The target is a DUF3368 domain-containing protein from a Bacillota bacterium, and the starting design is a helical minibinder of 64 residues. All structures and binding outcomes here come from computational prediction, not experiment.

Target sequence: MTDRLANHYFDADILLNFFRIHQEKIIIGLINNRFITEQVYKEFLSLCKYRMGAEVGNRLTFLVEDGRYKLVNKNNFSISEYLYYQSLLDPQIGRKAIGKGEASIITMVKFRKGIIVSSNFADVADYAQQLGLAHIGTIDILKMAFQKGLITSEQALRIHSMMIKIGAKLPPLIL

Starting design: MSEKERRLVRLLKRFVEAYGGDADEPEGFQRFQEFLDRNGFDLKQLTDAEASRVARAFLRDERR

Here is the predicted structure of the unmutated complex.
């Protein structure tokens, strides 16, 4: 269960899961301190443009401009944050490179505290485990929404099924 | 990573090693870049002594 007052840093994949089926309001209802890095924001808009049309991206842009998501620009980094971010993009031999979005989120949570919100946790799991970083995914958000009474069990299962139908790779939802 | 970025990373690593906590100041990366640009430092041939001088000058500028 997540602390709704903690800083939450969203990856593009989890935002797509909710936005593509018009369920982004669930995130607003559960989590108060919502952050998106510019790297994730650019990735999300690019994915929307090429895969699902501008309308999905426009909805996130509206929420960002309305202050519902706080945008973190790379220029807002400390020197330490910039160095760490760059080290993740150019990792040592044998370690899988991660994308700019993932690197930016890990950097923010490592230095500023908070929770990683990502649906494809496998790509960041090694870093999160080694650094002791808190993380939640799509399933966790659906469970929390059900537990808080924002959605019924039937709605949670339907939402989960819709996400899978449009291509999300999710574990089973067990309420 | 570009050669320019690689040199910047090396300079910033020296700064962190020497001044630790000052490297954690919010938005310090942007201010360091602006400091470098404002003062015209050429990173291509930066010796260890020159790098230390740049780091000290940046901190002096930050503390004003």
């Amino acid at each position: 269960m997540t602390d709704r007052l903690a800083n939450h840093y969203f990856d593009a994949d989890i935002l797509l899961n909710f936005f593509r089926i018009h369920q982004e309001k669930i995130i607003i209802g559960l989590i108060n301190n919502r952050f998106i890095t510019e790297q994730v924001y650019k990735e999300f808009l690019s994915l929307c443009k090429y895969r699902m049309g501008a309308e999905v991206g426009n909805r996130l842009t509206f929420l960002v401009e309305d202050g519902r998501y706080k945008l973190v620009n790379k220029n807002n980094f400390s020197i330490s944050e910039y160095l760490y971010y760059q080290s993740l993009l150019d990792p040592q031999i044998g370690r899988k490179a991660i994308g700019k979005g993932e690197a930016s989120i890990i950097t923010m949570v490592k230095f500023r505290k908070g929770i990683i919100v990502s649906s494809n946790f496998a790509d960041v799991a090694d870093y999160a485990q080694q650094l002791g970083l808190a993380h939640i995914g799509t399933i966790d958000i659906l469970k929390m929404a059900f537990q808080k009474g924002l959605i019924t069990s039937e709605q949670a299962l339907r939402i989960h099924s819709m996400m899978i139908k449009i291509g999300a790779k999710l574990p089973p939802l067990i309420l | 990573m570009s050669e320019k970025e690689r040199r910047l990373v090396r300079l910033l690593k020296r700064f962190v090693e020497a001044y630790g906590g000052d490297a954690d100041e919010p938005e310090g990366f942007q201010r360091f870049q602006e400091f470098l640009d404002r003062n015209g430092f050429d990173l291509k041939q930066l010796t260890d002594a020159e790098a230390s001088r740049v780091a000290r000058a940046f901190l002096r500028d930050e503390r004003r």

Residues numbered up to 64 below are the binder's, and higher numbers are the target's. The binder's first helix lies across target Ile79, Tyr82, Leu83 and Gln86. Ala23 and Asp24, in its second helix, hydrogen-bond to the target around Ser80, while the start of its third helix bonds backbone to backbone with Phe77.

Q: The first step changes valine 9 to leucine, glutamate 27 to glycine and phenylalanine 29 to leucine. Val9 touches target Leu83 and Gln86, Glu27 touches Asn76, and Phe29 bonds to Phe77 and rests on Tyr82. What happens?

A: The design ranks better and becomes the current lead. Leu9 also reaches Tyr82, Leu29 keeps the old contacts, and Ala23 gains a hydrogen bond to Ser78. Gly27 bonds to the backbone of Asn76 and Phe77, perhaps because glycine lets the loop bend closer. The three substitutions share the credit.

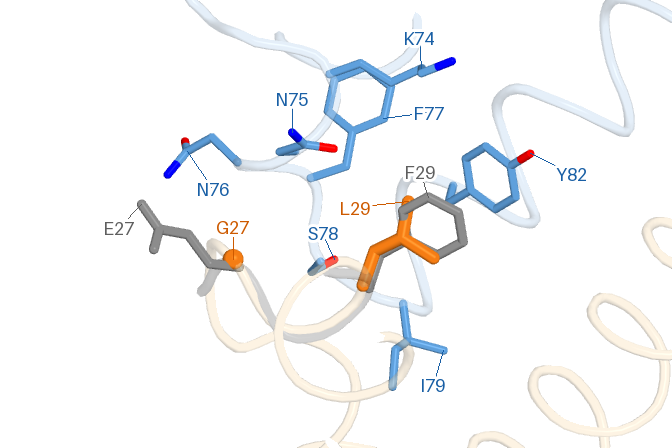
Phenylalanine 29 to leucine and glutamate 27 to glycine near target Asn76, Phe77 and Tyr82, with old side chains gray, new ones orange and target residues blue. Throughout, dashed lines are the polar contacts of just the one model drawn; the discussion ignores those that don't recur across predictions.

Q: What about valine 16 to asparagine, proline 26 to serine and glycine 28 to tryptophan? Val16 sits against target Leu83, Pro26 grazes the Asn76 to Ser78 stretch, and Gly28 bonds to Phe77.

A: It ranks far worse, with no reliable placement on the target. Tryptophan may crowd the backbone pairing, and asparagine is a poor partner for leucine.

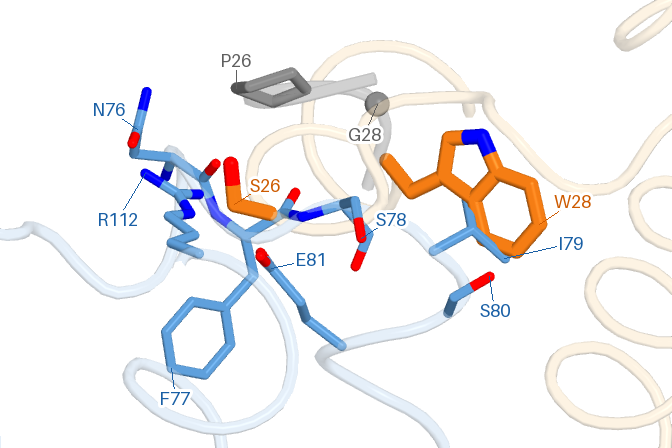
Proline 26 to serine and glycine 28 to tryptophan, overlaid on the lead's pose near target Phe77 and Ser78.

Q: Leu12 nestles among target Ile79, Tyr82 and Leu83, Asp24 bonds to Ser80, and Phe58 brushes Ile79. What follows from leucine 12 to arginine, aspartate 24 to glutamine and phenylalanine 58 to leucine?

A: A large predicted loss, with no dependable binding mode. Placing a charge in that hydrophobic patch is a likely cause.

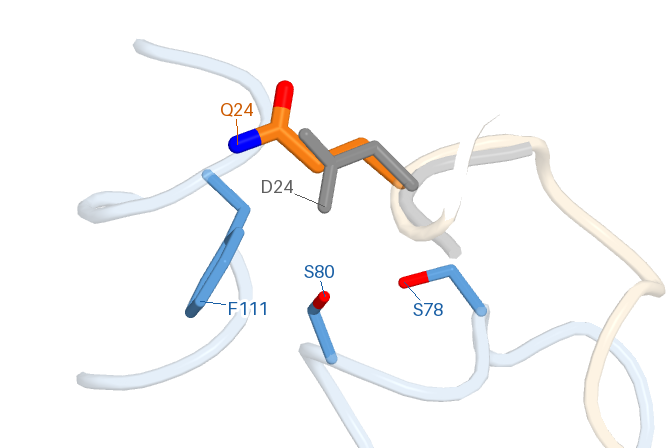
Aspartate 24 to glutamine beside target Ser78, Ser80 and Phe111.

Q: How do aspartate 24 to leucine and glutamine 30 to lysine fare, given that the old residues meet target Ser80 and Asn75 respectively?

A: They are predicted to diminish binding sharply, and the pose becomes uncertain. Leucine's side chain cannot hydrogen-bond to Ser80, which may contribute.

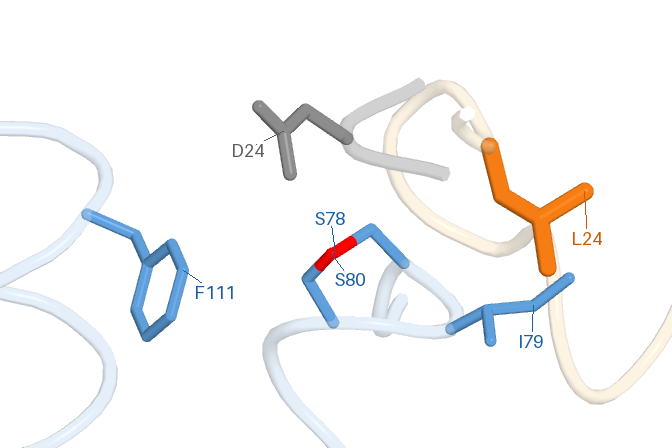
Aspartate 24 to leucine, overlaid on the lead's pose near target Ser80 and Phe111.

Q: Met1 skims target Gln86, Lys13 leans on Leu83, and Gly28 pairs with Phe77. What comes of methionine 1 to valine, lysine 13 to histidine and glycine 28 to serine?

A: The variant ranks much worse, and the binder shifts. Ser28 bonds to the backbone of Ile79, while Val1 and His13 make no lasting contact. Despite a new salt bridge from Asp48 to target Lys100, Leu9 leaves Tyr82 and Gln86, and Leu12 leaves Ile79. A side chain at 28 may push the binder out of register.

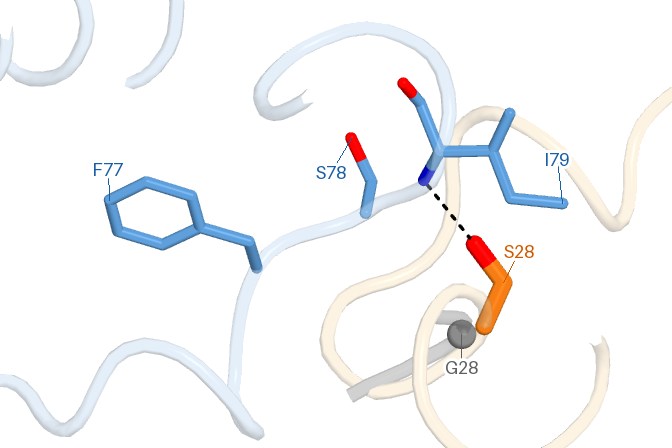
Glycine 28 to serine beside target Phe77, Ser78 and Ile79.

Q: Consider leucine 12 to lysine, glycine 28 to aspartate and leucine 29 to valine. Leu12 covers the target's hydrophobic patch, the other two bond to Phe77, and Leu29 also touches Tyr82. What is the result?

A: The predicted loss is large, and no convincing complex forms. Charges at two closely fitted positions probably cost more to bury than they return.

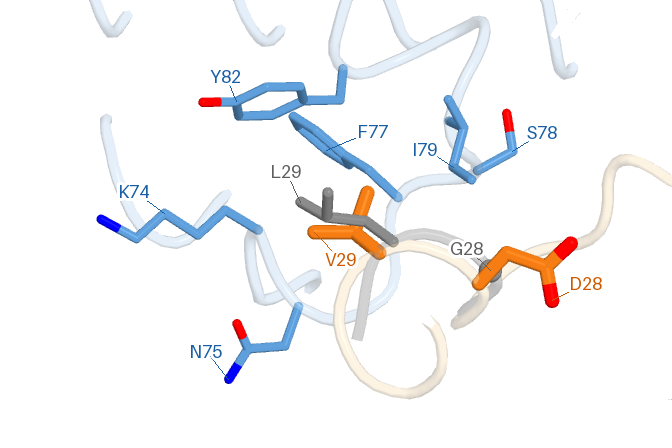
Leucine 29 to valine and glycine 28 to aspartate near target Phe77, Ile79 and Tyr82.

Q: Phe15 and Phe32 both touch target Ile79, and Asp24 bonds to Ser80. What do phenylalanine 15 to tryptophan, aspartate 24 to leucine and phenylalanine 32 to tyrosine do?

A: Together they rank far worse, without a trustworthy pose. Larger rings may crowd Ile79, though losing Asp24 could be enough.

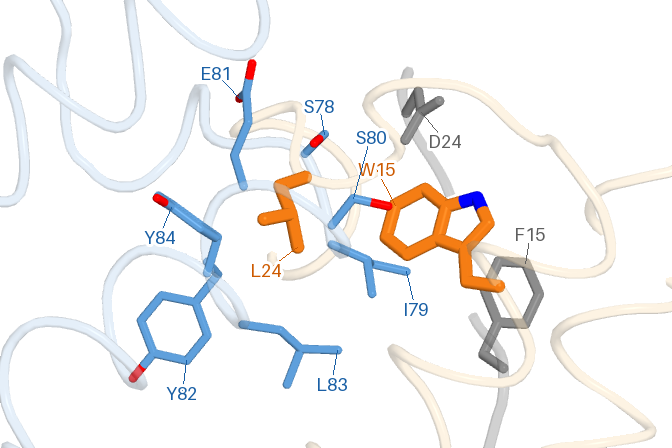
Aspartate 24 to leucine and phenylalanine 15 to tryptophan, overlaid on the lead's pose near target Ile79, Ser80 and Leu83.

Q: What if a step combines proline 26 to serine with leucine 29 to phenylalanine? Pro26 lightly touches the target loop, and Leu29 meets Phe77 and Tyr82.

A: Predicted binding falls steeply, and the placement is unreliable. Since the starting design accommodates Phe29, suspicion falls on losing the proline, whose ring may hold the binder's loop in shape.

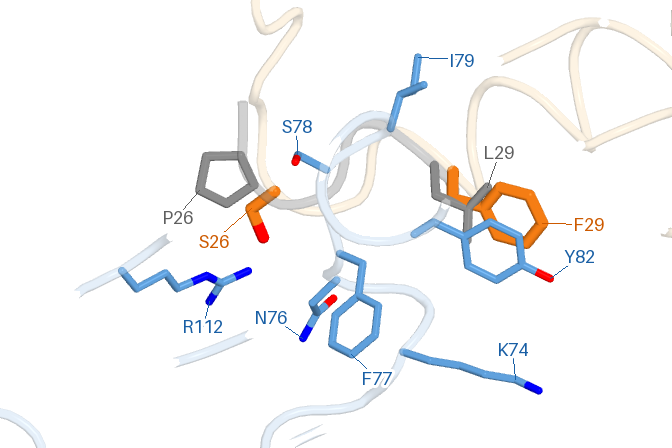
Leucine 29 to phenylalanine and proline 26 to serine near target Asn76, Phe77 and Tyr82.

Q: Where do aspartate 24 to tyrosine and glutamine 30 to glutamate leave the design, with the old residues at target Ser80 and Asn75?

A: It ranks far below the current lead. Glu30 still touches Asn75, and Tyr24 lies against Ser80 and Phe111 without the hydrogen bond. The added aromatic contact seems a poor trade.

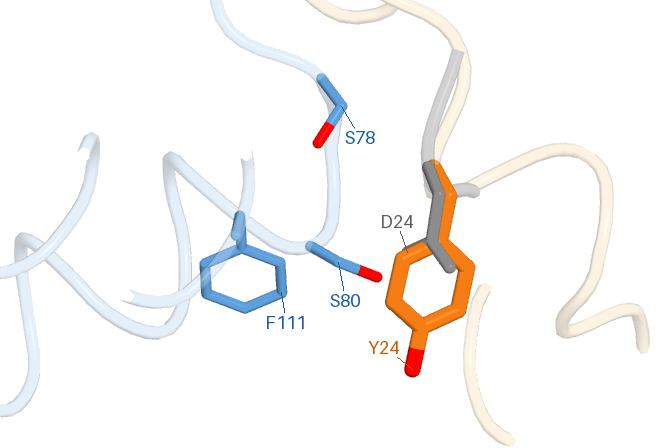
Aspartate 24 to tyrosine beside target Ser80 and Phe111.

Q: Pro26 skirts the target loop, Gly27 bonds to Asn76 and Phe77, and Gln30 touches Asn75. How about proline 26 to glutamate, glycine 27 to valine and glutamine 30 to tyrosine?

A: This is a large predicted loss, with no settled pose. Replacing both proline and glycine plausibly disrupts the turn that presents the binder's backbone.

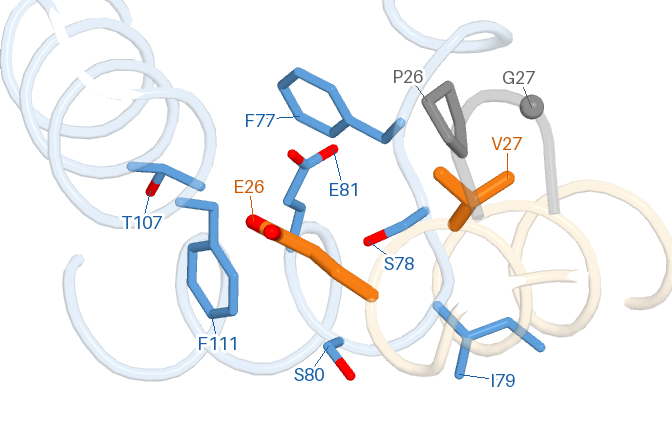
Glycine 27 to valine and proline 26 to glutamate, overlaid on the lead's pose near target Phe77, Ser78 and Ile79.

Q: Leu9 touches target Tyr82, Leu83 and Gln86, Ala23 bonds along Ser78 to Ser80, and Asp24 bonds to Ser80. What is the effect of leucine 9 to tryptophan, alanine 23 to valine and aspartate 24 to tyrosine?

A: The step ranks much worse. Trp9 keeps only Leu83, Val23 bonds only to Ser80, and Tyr24 again exchanges its hydrogen bond for packing. Phe32 also loses Ile79, so the extra bulk appears to loosen the fit.

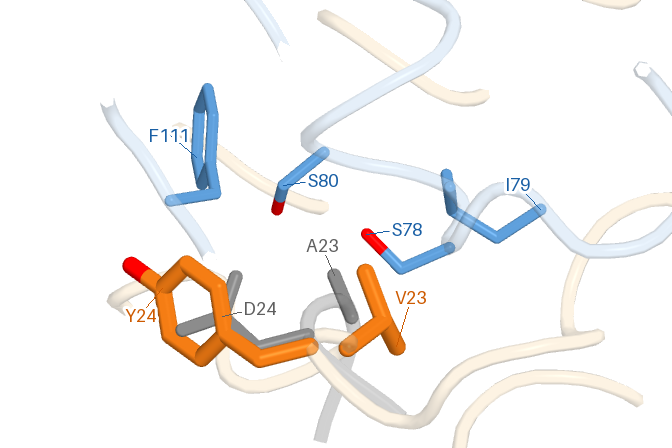
Alanine 23 to valine and aspartate 24 to tyrosine near target Ile79, Ser80 and Phe111.

Q: Phe15 rests on target Ile79, and Pro26 sits at the edge of the target loop. What do phenylalanine 15 to tyrosine and proline 26 to asparagine bring?

A: They are predicted to diminish binding greatly, leaving the pose in doubt. As in every earlier step that removes Pro26, a less rigid loop could be responsible.

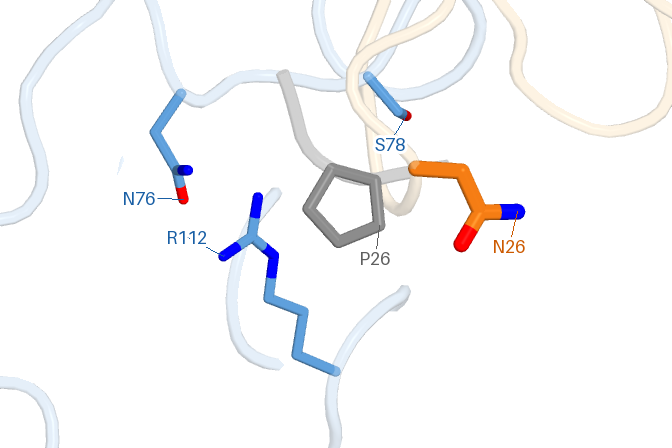
Proline 26 to asparagine, overlaid on the lead's pose near target Asn76, Ser78 and Arg112.

Q: Neither Ala18 nor Leu59 has a stable contact with the target. What happens with alanine 18 to leucine and leucine 59 to tyrosine?

A: The pair is predicted to boost binding, and both carry forward into the current lead. Neither new residue holds a target contact, so the interface does not explain the gain. Better packing within the binder is one possibility.

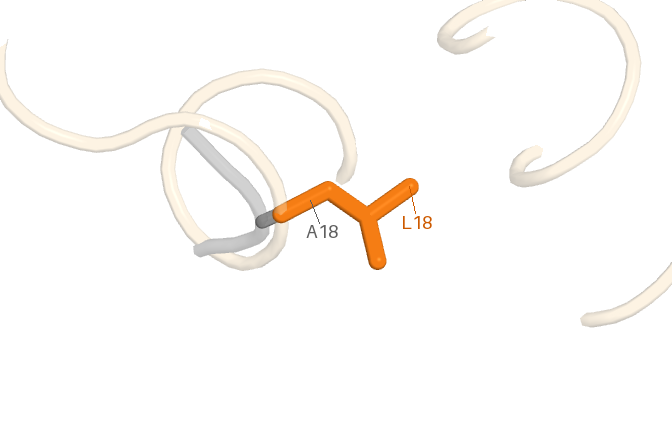
Alanine 18 to leucine, with no target residue near enough to show.

Q: Asp24 bonds to target Ser80, while Gln45 makes no regular contact. How do aspartate 24 to proline and glutamine 45 to asparagine perform?

A: They rank far worse. Pro24 only grazes Ser78 and Ile79, and neighbouring Ala23 loses its backbone-to-backbone bonds with Ile79 and Ser80. Proline lacks both the carboxylate and a backbone NH, and probably distorts this segment.

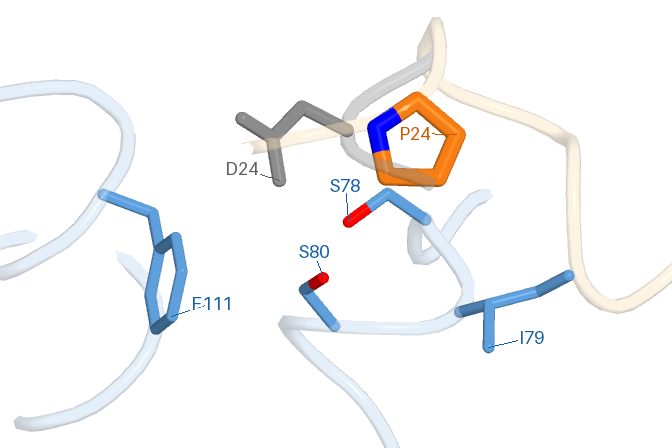
Aspartate 24 to proline beside target Ser78, Ile79 and Ser80.

Q: What about phenylalanine 15 to tyrosine, glycine 21 to aspartate and leucine 29 to isoleucine? Phe15 touches target Ile79, Gly21 has no stable partner, and Leu29 meets Phe77 and Tyr82.

A: A predicted gain brings all three into the current lead. Tyr15 keeps Ile79, and Asp21 stays out of contact. Ile29 retains the old contacts and adds packing against Asn75 and Phe77, so its branched shape may fit better, though it is not tested alone. Tyr15 being tolerated here points to Asn26 as the earlier problem.

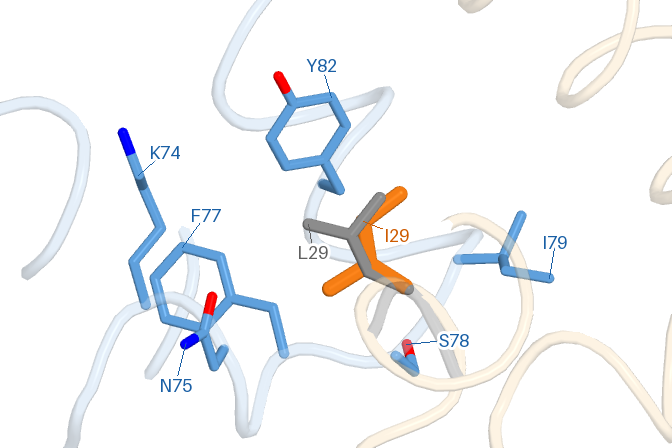
Leucine 29 to isoleucine among target Asn75, Phe77 and Tyr82.

Q: Glu25 brushes target Ser78, and Gly28 bonds to Phe77. What results from glutamate 25 to tryptophan and glycine 28 to asparagine?

A: The design ranks much worse. Trp25 finds no lasting partner, and Asn28 loses the Phe77 bond. Asp24 gains backbone partners, but Ala23 lets go of Ser78 and Ile79. Again, position 28 seems to have little room for a side chain.

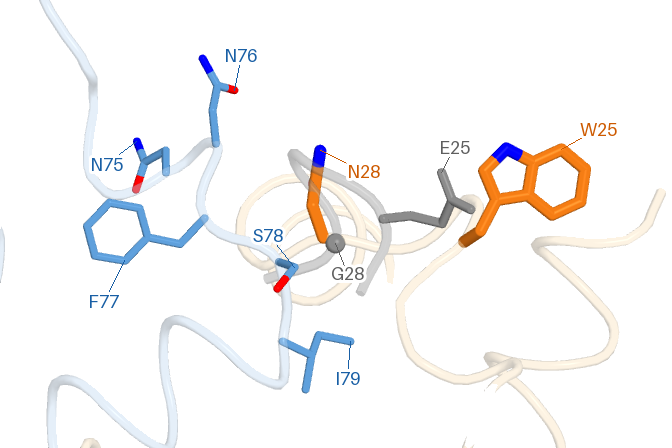
Glycine 28 to asparagine and glutamate 25 to tryptophan near target Phe77, Ser78 and Ile79.

Q: Leu9 lies against target Tyr82 and Gln86, and Gly27 bonds to Asn76 and Phe77. How do leucine 9 to arginine and glycine 27 to proline turn out?

A: The predicted loss is large. Arg9 forms a salt bridge with target Asp90 but leaves Tyr82. Pro27 loses both backbone bonds, and Ala23 slips from Ser78 and Ile79. The salt bridge apparently cannot make up for the disturbed loop.

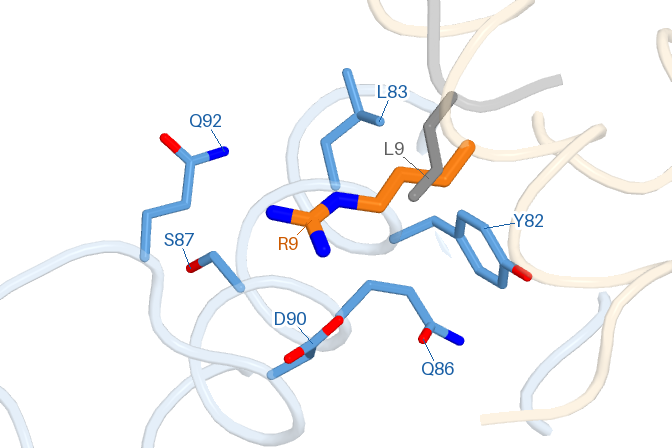
Leucine 9 to arginine near target Tyr82, Gln86 and Asp90.

The best design overall carries Leu9, Tyr15, Leu18, Asp21, Gly27, Ile29 and Tyr59. It ranks far better than the start, and its interface is predicted with confidence.

Final design: MSEKERRLLRLLKRYVELYGDDADEPGGIQRFQEFLDRNGFDLKQLTDAEASRVARAFYRDERR

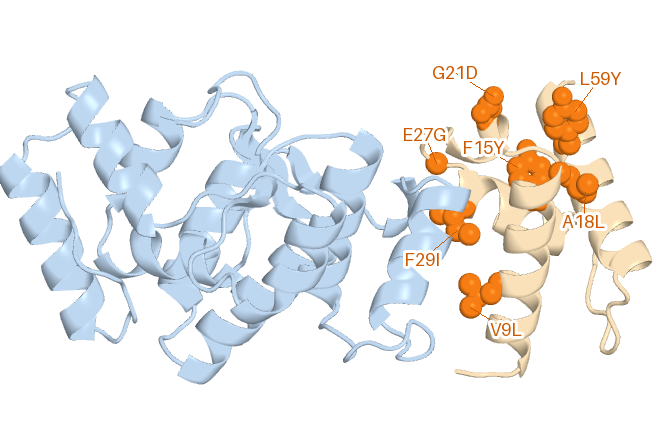
The final complex, with the target pale blue, the binder pale orange and side chains that differ from the start as orange spheres.

For this target, the predictions favor a hydrophobic face paired with a close backbone fit, although substitutions made in groups leave individual roles uncertain. Leu9, Leu12, Tyr15, Val16 and Phe32, with Lys13 alongside, cover target Ile79, Tyr82, Leu83 and Gln86. Small Ala23 and hydrogen-bonding Asp24 hold the Ser78 to Ser80 stretch. Pro26 appears to shape the loop, Gly27 and Gly28 bring the backbone up to Asn76 and Phe77, and aliphatic Ile29 packs beside Gln30 near Asn75. The predictions argue against charges at 9 or 12, tryptophan at 9 or 15, extra bulk at 23, side chains at 27 or 28, and replacing Asp24 or Pro26.